The target is a bacterial acylphosphatase.

Target sequence: MKKHFKIKITGRVQGVWYRGSMQKKARQLGLSGFVRNETDGSVYAEAEGEEGKIKELVEWCRHGPELAKVEKVEVQEGAICEYMSFDILR

Starting antibody Fv, with VH and VL each numbered sequentially: VH: QVQLQESGAELMKPGASVKLSCKTSGYIFRDYILEWLKQRPGHGLEWVGEIFLKYNIIKYNEKFKGRATFTADTSSNMAYMQLSSLTTEDSAIYYCARTERGIFQGIAYWGQGTSVTVSS VL: DIVMTQSPSSLSVSAGEKVTLSCKSSQSISEYPEDFNYLAWYQQKPGQAPKLLIYGASIRQSGVPDRFTGSGSGTDFTLTISSVQAEDLAVYYCQNEYLLPVTFGAGTKLELK

Predicted starting complex, target first:
């Protein structure tokens, strides 16, 4: 069953390839959506697809790439938007 | 092949609104970010904002938020920018432009620019 | 907002000279460990729209002559024109692509003597 989740990642998560690493992981999981840096220093993402795969992505987000230091991951369900791929935005 | 054709020059009074258009061709309009930029003589380039239909994202530079409105018509490949409450500071050339998807590869395609002049 | 500071503001040179234009950002616009840099350079000739020259700080856009070279990382970036030609008369802008709003430097005007 397709789901949509909004994900906010807080910590030392910008400038450490978080967005690129998340795109790779999301695509491996067959998820669509996007990821971007926010001006408050956080990373924001939306992921759409199978709920189990989104949960795998969220679990990955708690650790992130090697140089990241993730402090908090906040997740909120949202409405389906029918995203077609997973992209990095700015 | 990628082309962005902008509407013609506008002469406006302070306090009025203007709606600029950008006709796109040679690519799938909804799949790419379309940028709007402002250039005043001697002031360089300023980002007004962008529209990305693929994700239903519209972002405005805070300096223009509340005055700038982006719309689009995918059936005609038209993007629009409406700018309200015009002042002489809004006299500029306005560009629509397209970036690449994903990896940041600059603003590769530009319209020819639309001159807006605001004077009493 | 990330402030992009360009220097010099203008430059007058003879054809064939090497020029180096500076662009500094108010914060790092790079990714590590891959050292990717979210910086683009544009050329704008009188009466024309800007033309993309370089992205990723150092990657030339297709069709851009080899005499244009970009370099730098972190907060300090340069555009080098190895042998200036008459058609290079323009204003050159750098641009941050790291965060919204994207921001441009004030430009460097290149003039030929």
């Amino acid at each position: 069953m397709k789901k949509h989740f909004k994900i906010k990642i807080t910590g030392r998560v910008q400038g450490v390839w978080y967005r690129g690493s998340m795109q790779k992981k999301a695509r491996q999981l067959g998820l669509s959506g996007f990821v971007r840096n926010e001006t408050d220093g956080s990373v924001y993402a939306e992921a759409e697809g199978e709920e189990g795969k989104i949960k795998e992505l969220v679990e990955w987000c708690r650790h992130g790439p090697e140089l990241a230091k993730v402090e908090k991951v906040e997740v909120q369900e949202g409405a389906i938007c029918e995203y077609m791929s997973f992209d990095i935005l700015r | 092949q990628v082309q962005l054709q902008e509407s013609g020059a506008e002469l406006m009074k302070p306090g009025a609104s203007v709606k600029l258009s950008c006709k796109t061709s040679g690519y799938i309009f909804r799949d790419y970010i379309l940028e709007w930029l402002k250039q005043r003589p001697g002031h360089g380039l300023e980002w007004v904002g962008e529209i990305f239909l693929k994700y239903n994202i519209i972002k405005y530079n805070e300096k223009f938020k509340g005055r700038a409105t982006f719309t689009a018509d995918t059936s005609s490949n038209m993007a629009y920018m409406q700018l309200s409450s015009l002042t002489t500071e809004d006299s500029a050339i306005y560009y629509c432009a397209r970036t690449e998807r994903g990896i940041f590869q600059g603003i590769a395609y530009w319209g020819q620019g639309t001159s807006v002049t605001v004077s009493s | 907002d990330i402030v992009m500071t360009q220097s010099p503001s203008s430059l007058s040179v003879s054809a064939g000279e090497k020029v180096t234009l500076s662009c500094k950002s108010s914060q790092s616009i790079s990714e590590y460990p891959e050292d990717f840099n979210y910086l683009a350079w544009y050329q704008q000739k009188p009466g024309q729209a800007p033309k993309l020259l370089i992205y990723g700080a150092s990657i030339r856009q297709s069709g851009v002559p080899d005499r244009f070279t970009g370099s730098g990382s972190g907060t300090d970036f340069t555009l080098t024109i190895s042998s200036v030609q008459a058609e290079d008369l323009a204003v050159y802008y750098c641009q941050n692509e790291y965060l919204l709003p994207v921001t441009f430097g004030a430009g460097t005007k290149l003039e030929l003597k």

Every structure here is computed, and every verdict on binding comes from prediction rather than measurement.

## Mutant 1: VH F104L

The template, meaning the best design so far, is initially the starting Fv. Its VH F104, in CDR-H3, packs against target I88 and R90. Can leucine do this job?

Result: The edit is predicted to be harmless, and the template stays. L104 keeps only the R90 contact, while VL E31 gains a hydrogen bond to the target G15 backbone. The ring seems dispensable.

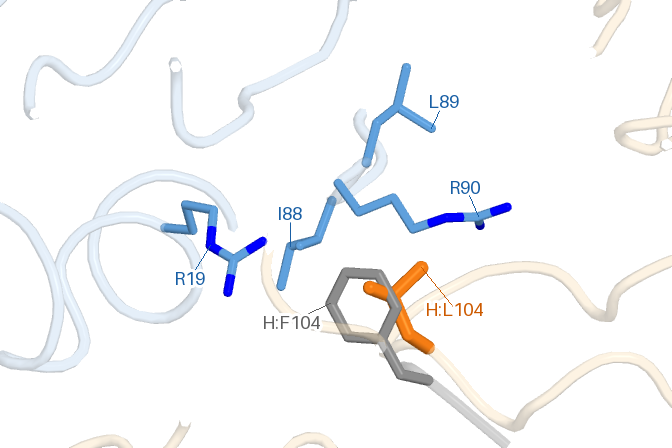
VH F104L near target I88 and R90, with the old side chain gray, the new one orange and target residues blue. In every panel, a dashed line is a polar contact in that particular model; the text follows the consensus of the predictions, so the two can differ.

## Mutant 2: VH E35Y, VL E31I

VH E35 forms a salt bridge with target R90. VL E31 forms another with target R19 and hydrogen-bonds to the V16 and W17 backbone. What follows from replacing both acids?

Result: Computed binding goes down sharply, and no reliable pose emerges. Losing charge partners for both arginines is a plausible cause, though neither edit can be blamed individually.

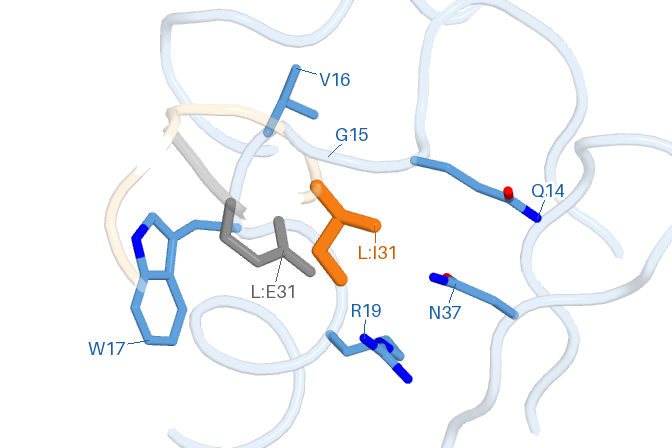
VL E31I overlaid on the template's pose, near target G15, V16, W17 and R19.

## Mutant 3: VL Y98M, VL L99I

In CDR-L3, VL Y98 hydrogen-bonds to the target G15 backbone, and VL L99 rests against target N37. How do methionine and isoleucine compare?

Result: The mutant ranks lower. M98 only grazes the target, and I99 lies against target T39 instead. The missing tyrosine hydroxyl may matter, but the shift at 99 could too.

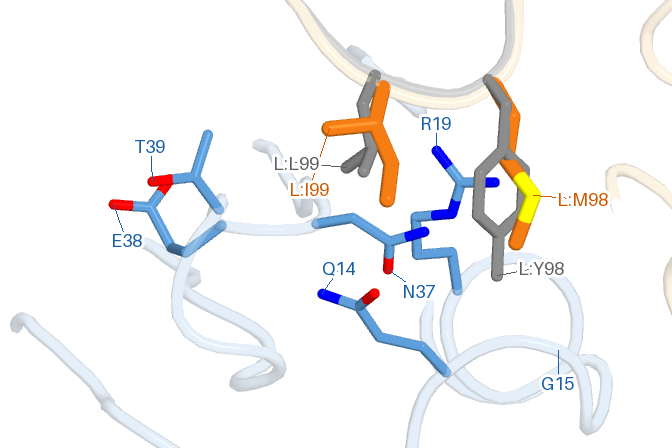
VL Y98M and L99I near target G15, N37 and T39.

## Mutant 4: VH K54L

VH K54, in CDR-H2, hydrogen-bonds to target S85 and forms a salt bridge with D87. What does leucine do here?

Result: Computed binding goes up, and this mutant becomes the template. L54 merely brushes target Y83, M84, S85 and D87, so contacts do not explain the gain. Perhaps the lysine's bonds never repaid the cost of shedding its water.

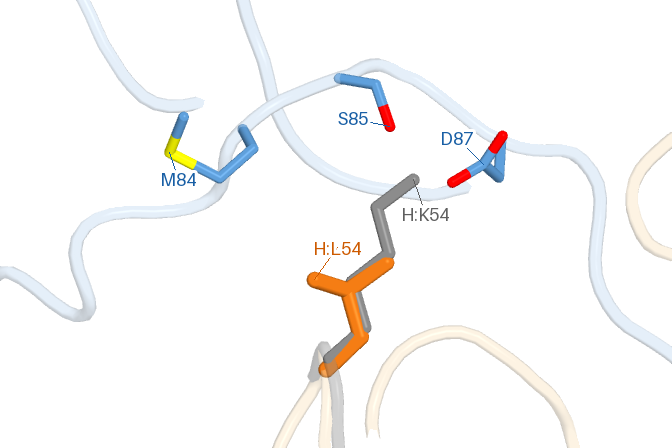
VH K54L beside target M84, S85 and D87.

## Mutant 5: VH K59E

VH K59, also in CDR-H2, sits close to the like charge of target R36. Does reversing its charge matter?

Result: The ranking is about the same, so K59 stays. E59 does form a salt bridge with R36, but competition from water may leave it worth little.

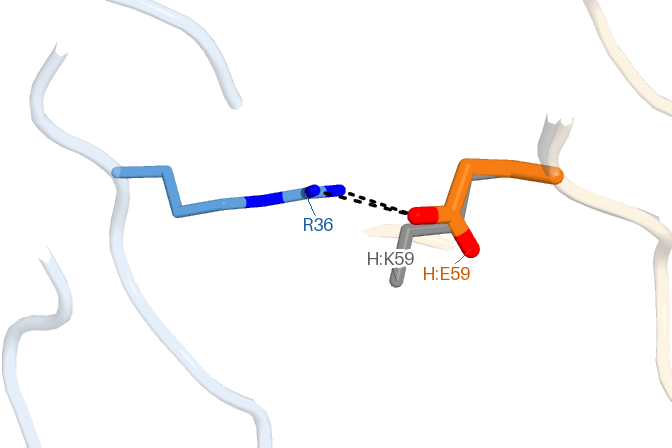
VH K59E beside target R36.

## Mutant 6: VL Y32N

VL Y32, in CDR-L1, shares a backbone-to-backbone hydrogen bond with target G15. What happens with asparagine?

Result: Computed binding holds steady, and the template is unchanged. N32 makes the same bond, which needs no side-chain atoms.

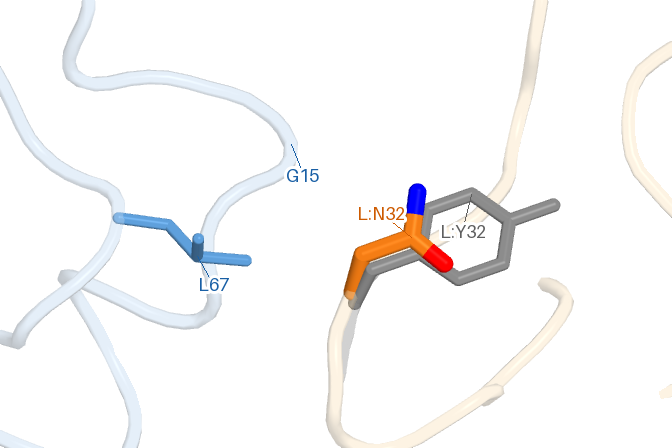
VL Y32N near target G15 and L67.

## Mutant 7: VH T99G

VH T99, in CDR-H3, makes only glancing contact with target R90. What if its side chain is removed?

Result: The edit is predicted to be harmless but is not kept. G99 has no lasting target contact, suggesting that the threonine's touch contributes little.

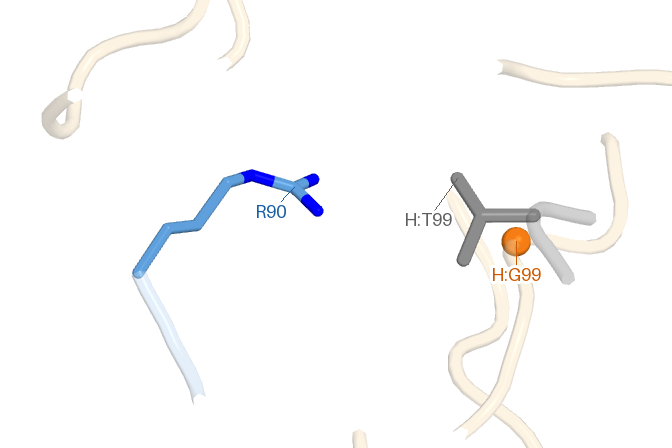
VH T99G near target R90.

## Mutant 8: VH I103N

VH I103, in CDR-H3, has no consistent target contact in the template. How does a polar residue fare there?

Result: This mutant ranks level with the template, which stays. N103 also makes no lasting contact. Elsewhere, VL F36 loses its packing against target W17 at no evident cost.

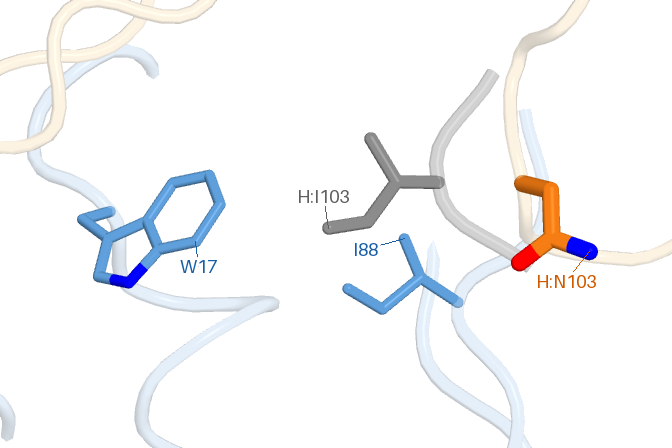
VH I103N with target W17 and I88.

## Mutant 9: VL S30L

VL S30, in CDR-L1, just grazes target G15. What is the effect of a larger, hydrophobic side chain?

Result: The edit is predicted to be harmful. L30 has no steady target contact, while VH R101 gains one with target D87. These changes hardly explain the loss; leucine may disturb the loop that positions VL E31.

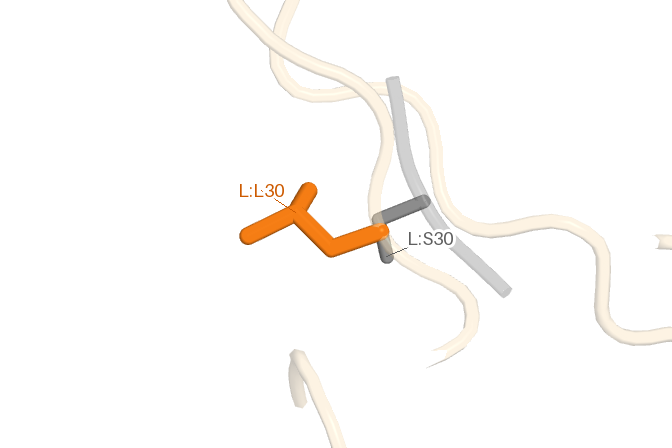
VL S30L, with no target residue close enough to be drawn.

## Mutant 10: VL E31D

VL E31 hydrogen-bonds to the backbone of target G15, V16 and W17, packs against G15 and W17, and pairs with R19. What does shortening it by one carbon do?

Result: The mutant ranks higher and becomes the template. D31 keeps all these contacts, and VL L99 adds packing against target E38. A shorter acid may fit the loop's backbone NH groups while giving up less flexibility.

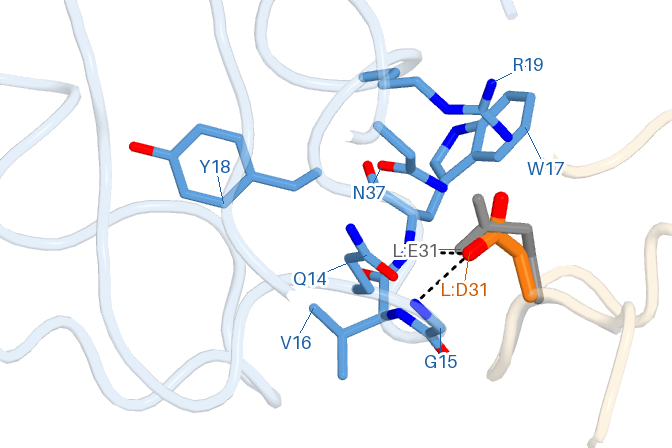
VL E31D beside target G15, V16, W17 and R19.

## Mutant 11: VL E34Q, VL Y98A

VL E34 lies against target W17, and VL Y98 bonds to the target G15 backbone. How does the template respond to glutamine and alanine?

Result: Computed binding goes down. Q34 still packs against W17, but A98 scarcely reaches the target. VL D31 loses its bonds to target V16 and R19, and VL L99 its contact with target E38. Y98 may brace this region, although E34Q could share the blame.

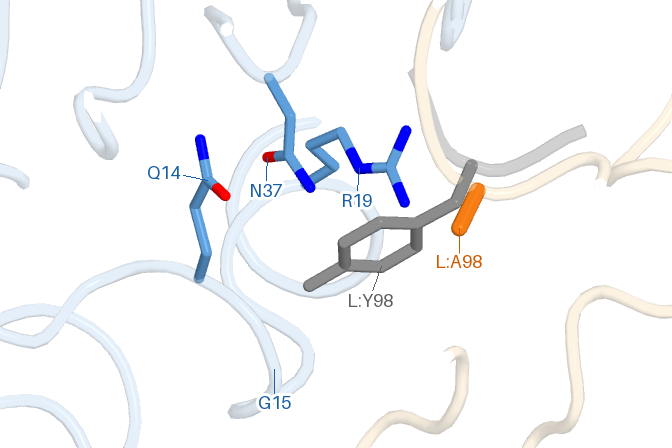
VL Y98A near target G15, R19 and N37.

## Mutant 12: VL Y38I

VL Y38, in CDR-L1, hydrogen-bonds to target R19 and packs against it. Can isoleucine substitute?

Result: The prediction is that the edit is harmful. I38 hardly meets R19, and new packing from VH F104 on that arginine does not compensate. Tyrosine's reach and hydroxyl probably both help.

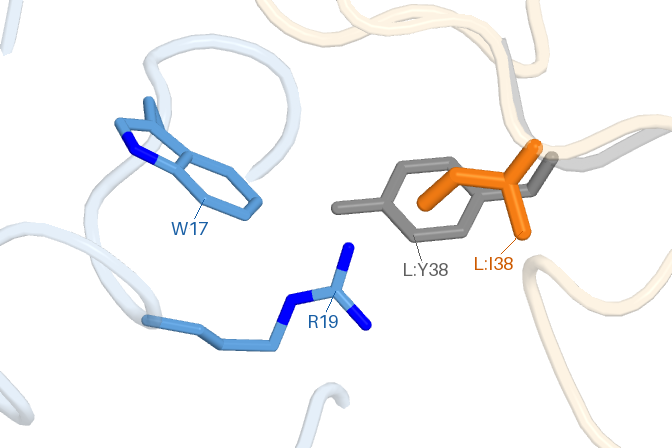
VL Y38I near target W17 and R19.

## Mutant 13: VH Y55I, VL Y98N

VH Y55, in CDR-H2, hydrogen-bonds to target G33, S85 and D87, and packs against G33, F34, Y83 and D87. VL Y98 bonds to target G15. What if both tyrosines go?

Result: The pair ranks lower. I55 packs against target F34, Y83 and L89 but makes no hydrogen bonds. N98 finds new ones to target R19 and N37, which apparently cannot offset the combined losses.

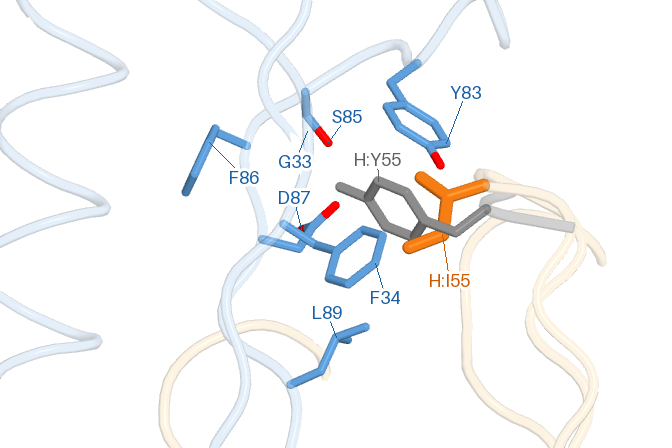
VH Y55I among target G33, F34, Y83, S85, D87 and L89.

## Mutant 14: VH I57D, VL L99Y

VH I57, in CDR-H2, leans on target F34, and VL L99 on target N37 and E38. How do aspartate and tyrosine fare?

Result: Down goes computed binding. D57 leaves F34, while Y99 bonds to target Q14 and packs against Q14 and N37. VL D31 loses its bonds to target V16, W17 and R19. Either lost hydrophobic packing or crowding by the new ring could be responsible.

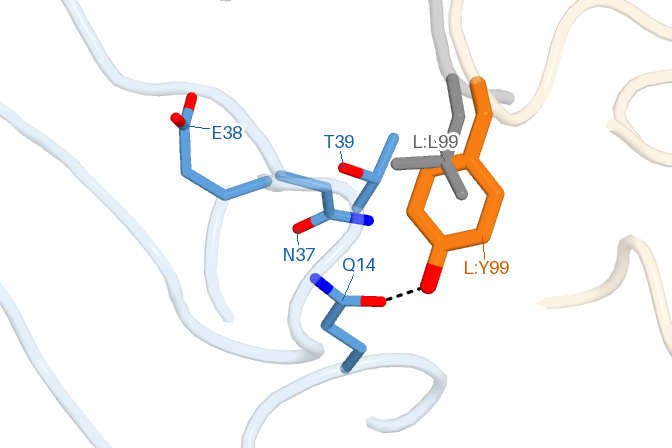
VL L99Y near target Q14, N37 and E38.

## Mutant 15: VL F36T

VL F36, in CDR-L1, packs against target W17. What does the much smaller threonine do?

Result: Computed binding is essentially unchanged, and F36 stays. T36 still reaches W17, so this contact does not seem to need a ring.

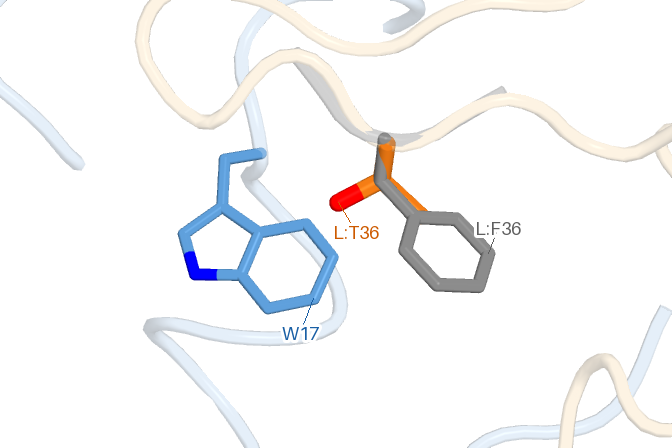
VL F36T beside target W17.

## Mutant 16: VH A108K, VL F36I

VH A108, in CDR-H3, has no steady target contact, while VL F36 meets target W17. What do lysine and isoleucine bring?

Result: Together they are predicted to be helpful, and both enter the template. K108 makes no lasting target contact, and I36 packs against W17. Isoleucine may fit better, or lysine may act indirectly; the contacts do not settle which.

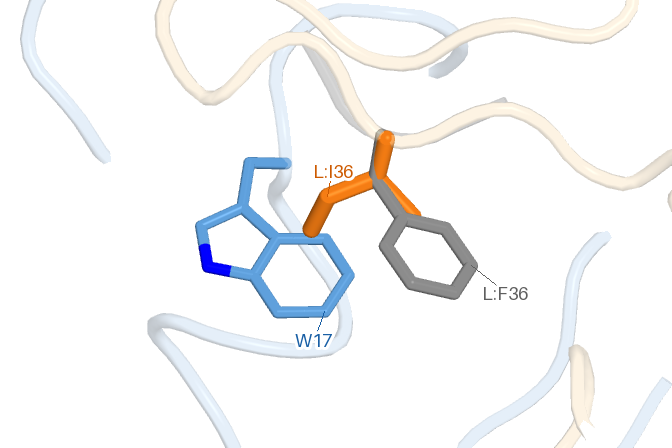
VL F36I beside target W17.

## Mutant 17: VH Y55E

VH Y55 holds its hydrogen bonds to target G33, S85 and D87 and its packing around F34 and Y83. Can glutamate take over?

Result: It ranks lower. E55 packs only against Y83 and brings negative charge near D87, although VH L54 gains contact with target M84. Lost packing, lost hydrogen bonds and repulsion probably all contribute.

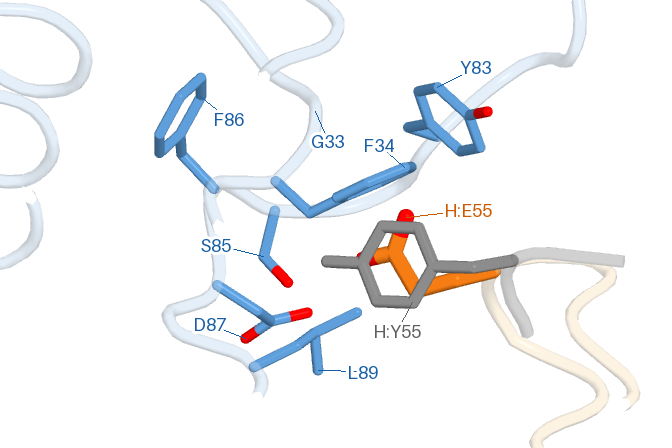
VH Y55E among target G33, F34, Y83, S85 and D87.

## What this target wants

The best design is mutant 16, which carries VH K54L and A108K with VL E31D and F36I. It ranks far higher than the start in predicted binding.

Final sequence: VH: QVQLQESGAELMKPGASVKLSCKTSGYIFRDYILEWLKQRPGHGLEWVGEIFLLYNIIKYNEKFKGRATFTADTSSNMAYMQLSSLTTEDSAIYYCARTERGIFQGIKYWGQGTSVTVSS VL: DIVMTQSPSSLSVSAGEKVTLSCKSSQSISDYPEDINYLAWYQQKPGQAPKLLIYGASIRQSGVPDRFTGSGSGTDFTLTISSVQAEDLAVYYCQNEYLLPVTFGAGTKLELK

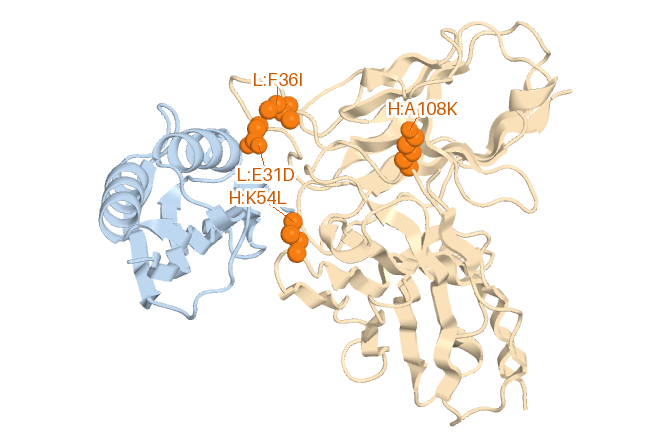
The final complex, with the target pale blue, the binder pale orange and side chains that differ from the start as orange spheres.

At the target's G15–R19 segment, the predictions favor an acid at VL 31, preferably aspartate, to engage the backbone and R19. They also favor tyrosine at VL 38 for R19. Target W17 accepts non-aromatic packing from VL 36, and VL 32 contributes through its backbone. VL Y98 and L99 look worth keeping, though they were only changed in paired edits.

On the target's other patch, the predictions favor tyrosine at VH 55, combining ring packing with hydrogen bonds, and leucine over lysine at VH 54. Target R90 pairs with VH E35 and E50 and is flanked by VH I103, VL L100 and VL V102, although none of these is shown to be individually essential.

The predictions argue against an acid at VH 55, isoleucine at VL 38, leucine at VL 30, and removing the acids at VH 35 and VL 31 together. They give no reason to add salt bridges for their own sake: gaining one at VH 59 leaves computed binding level, while the edit that removes one at VH 54 raises it.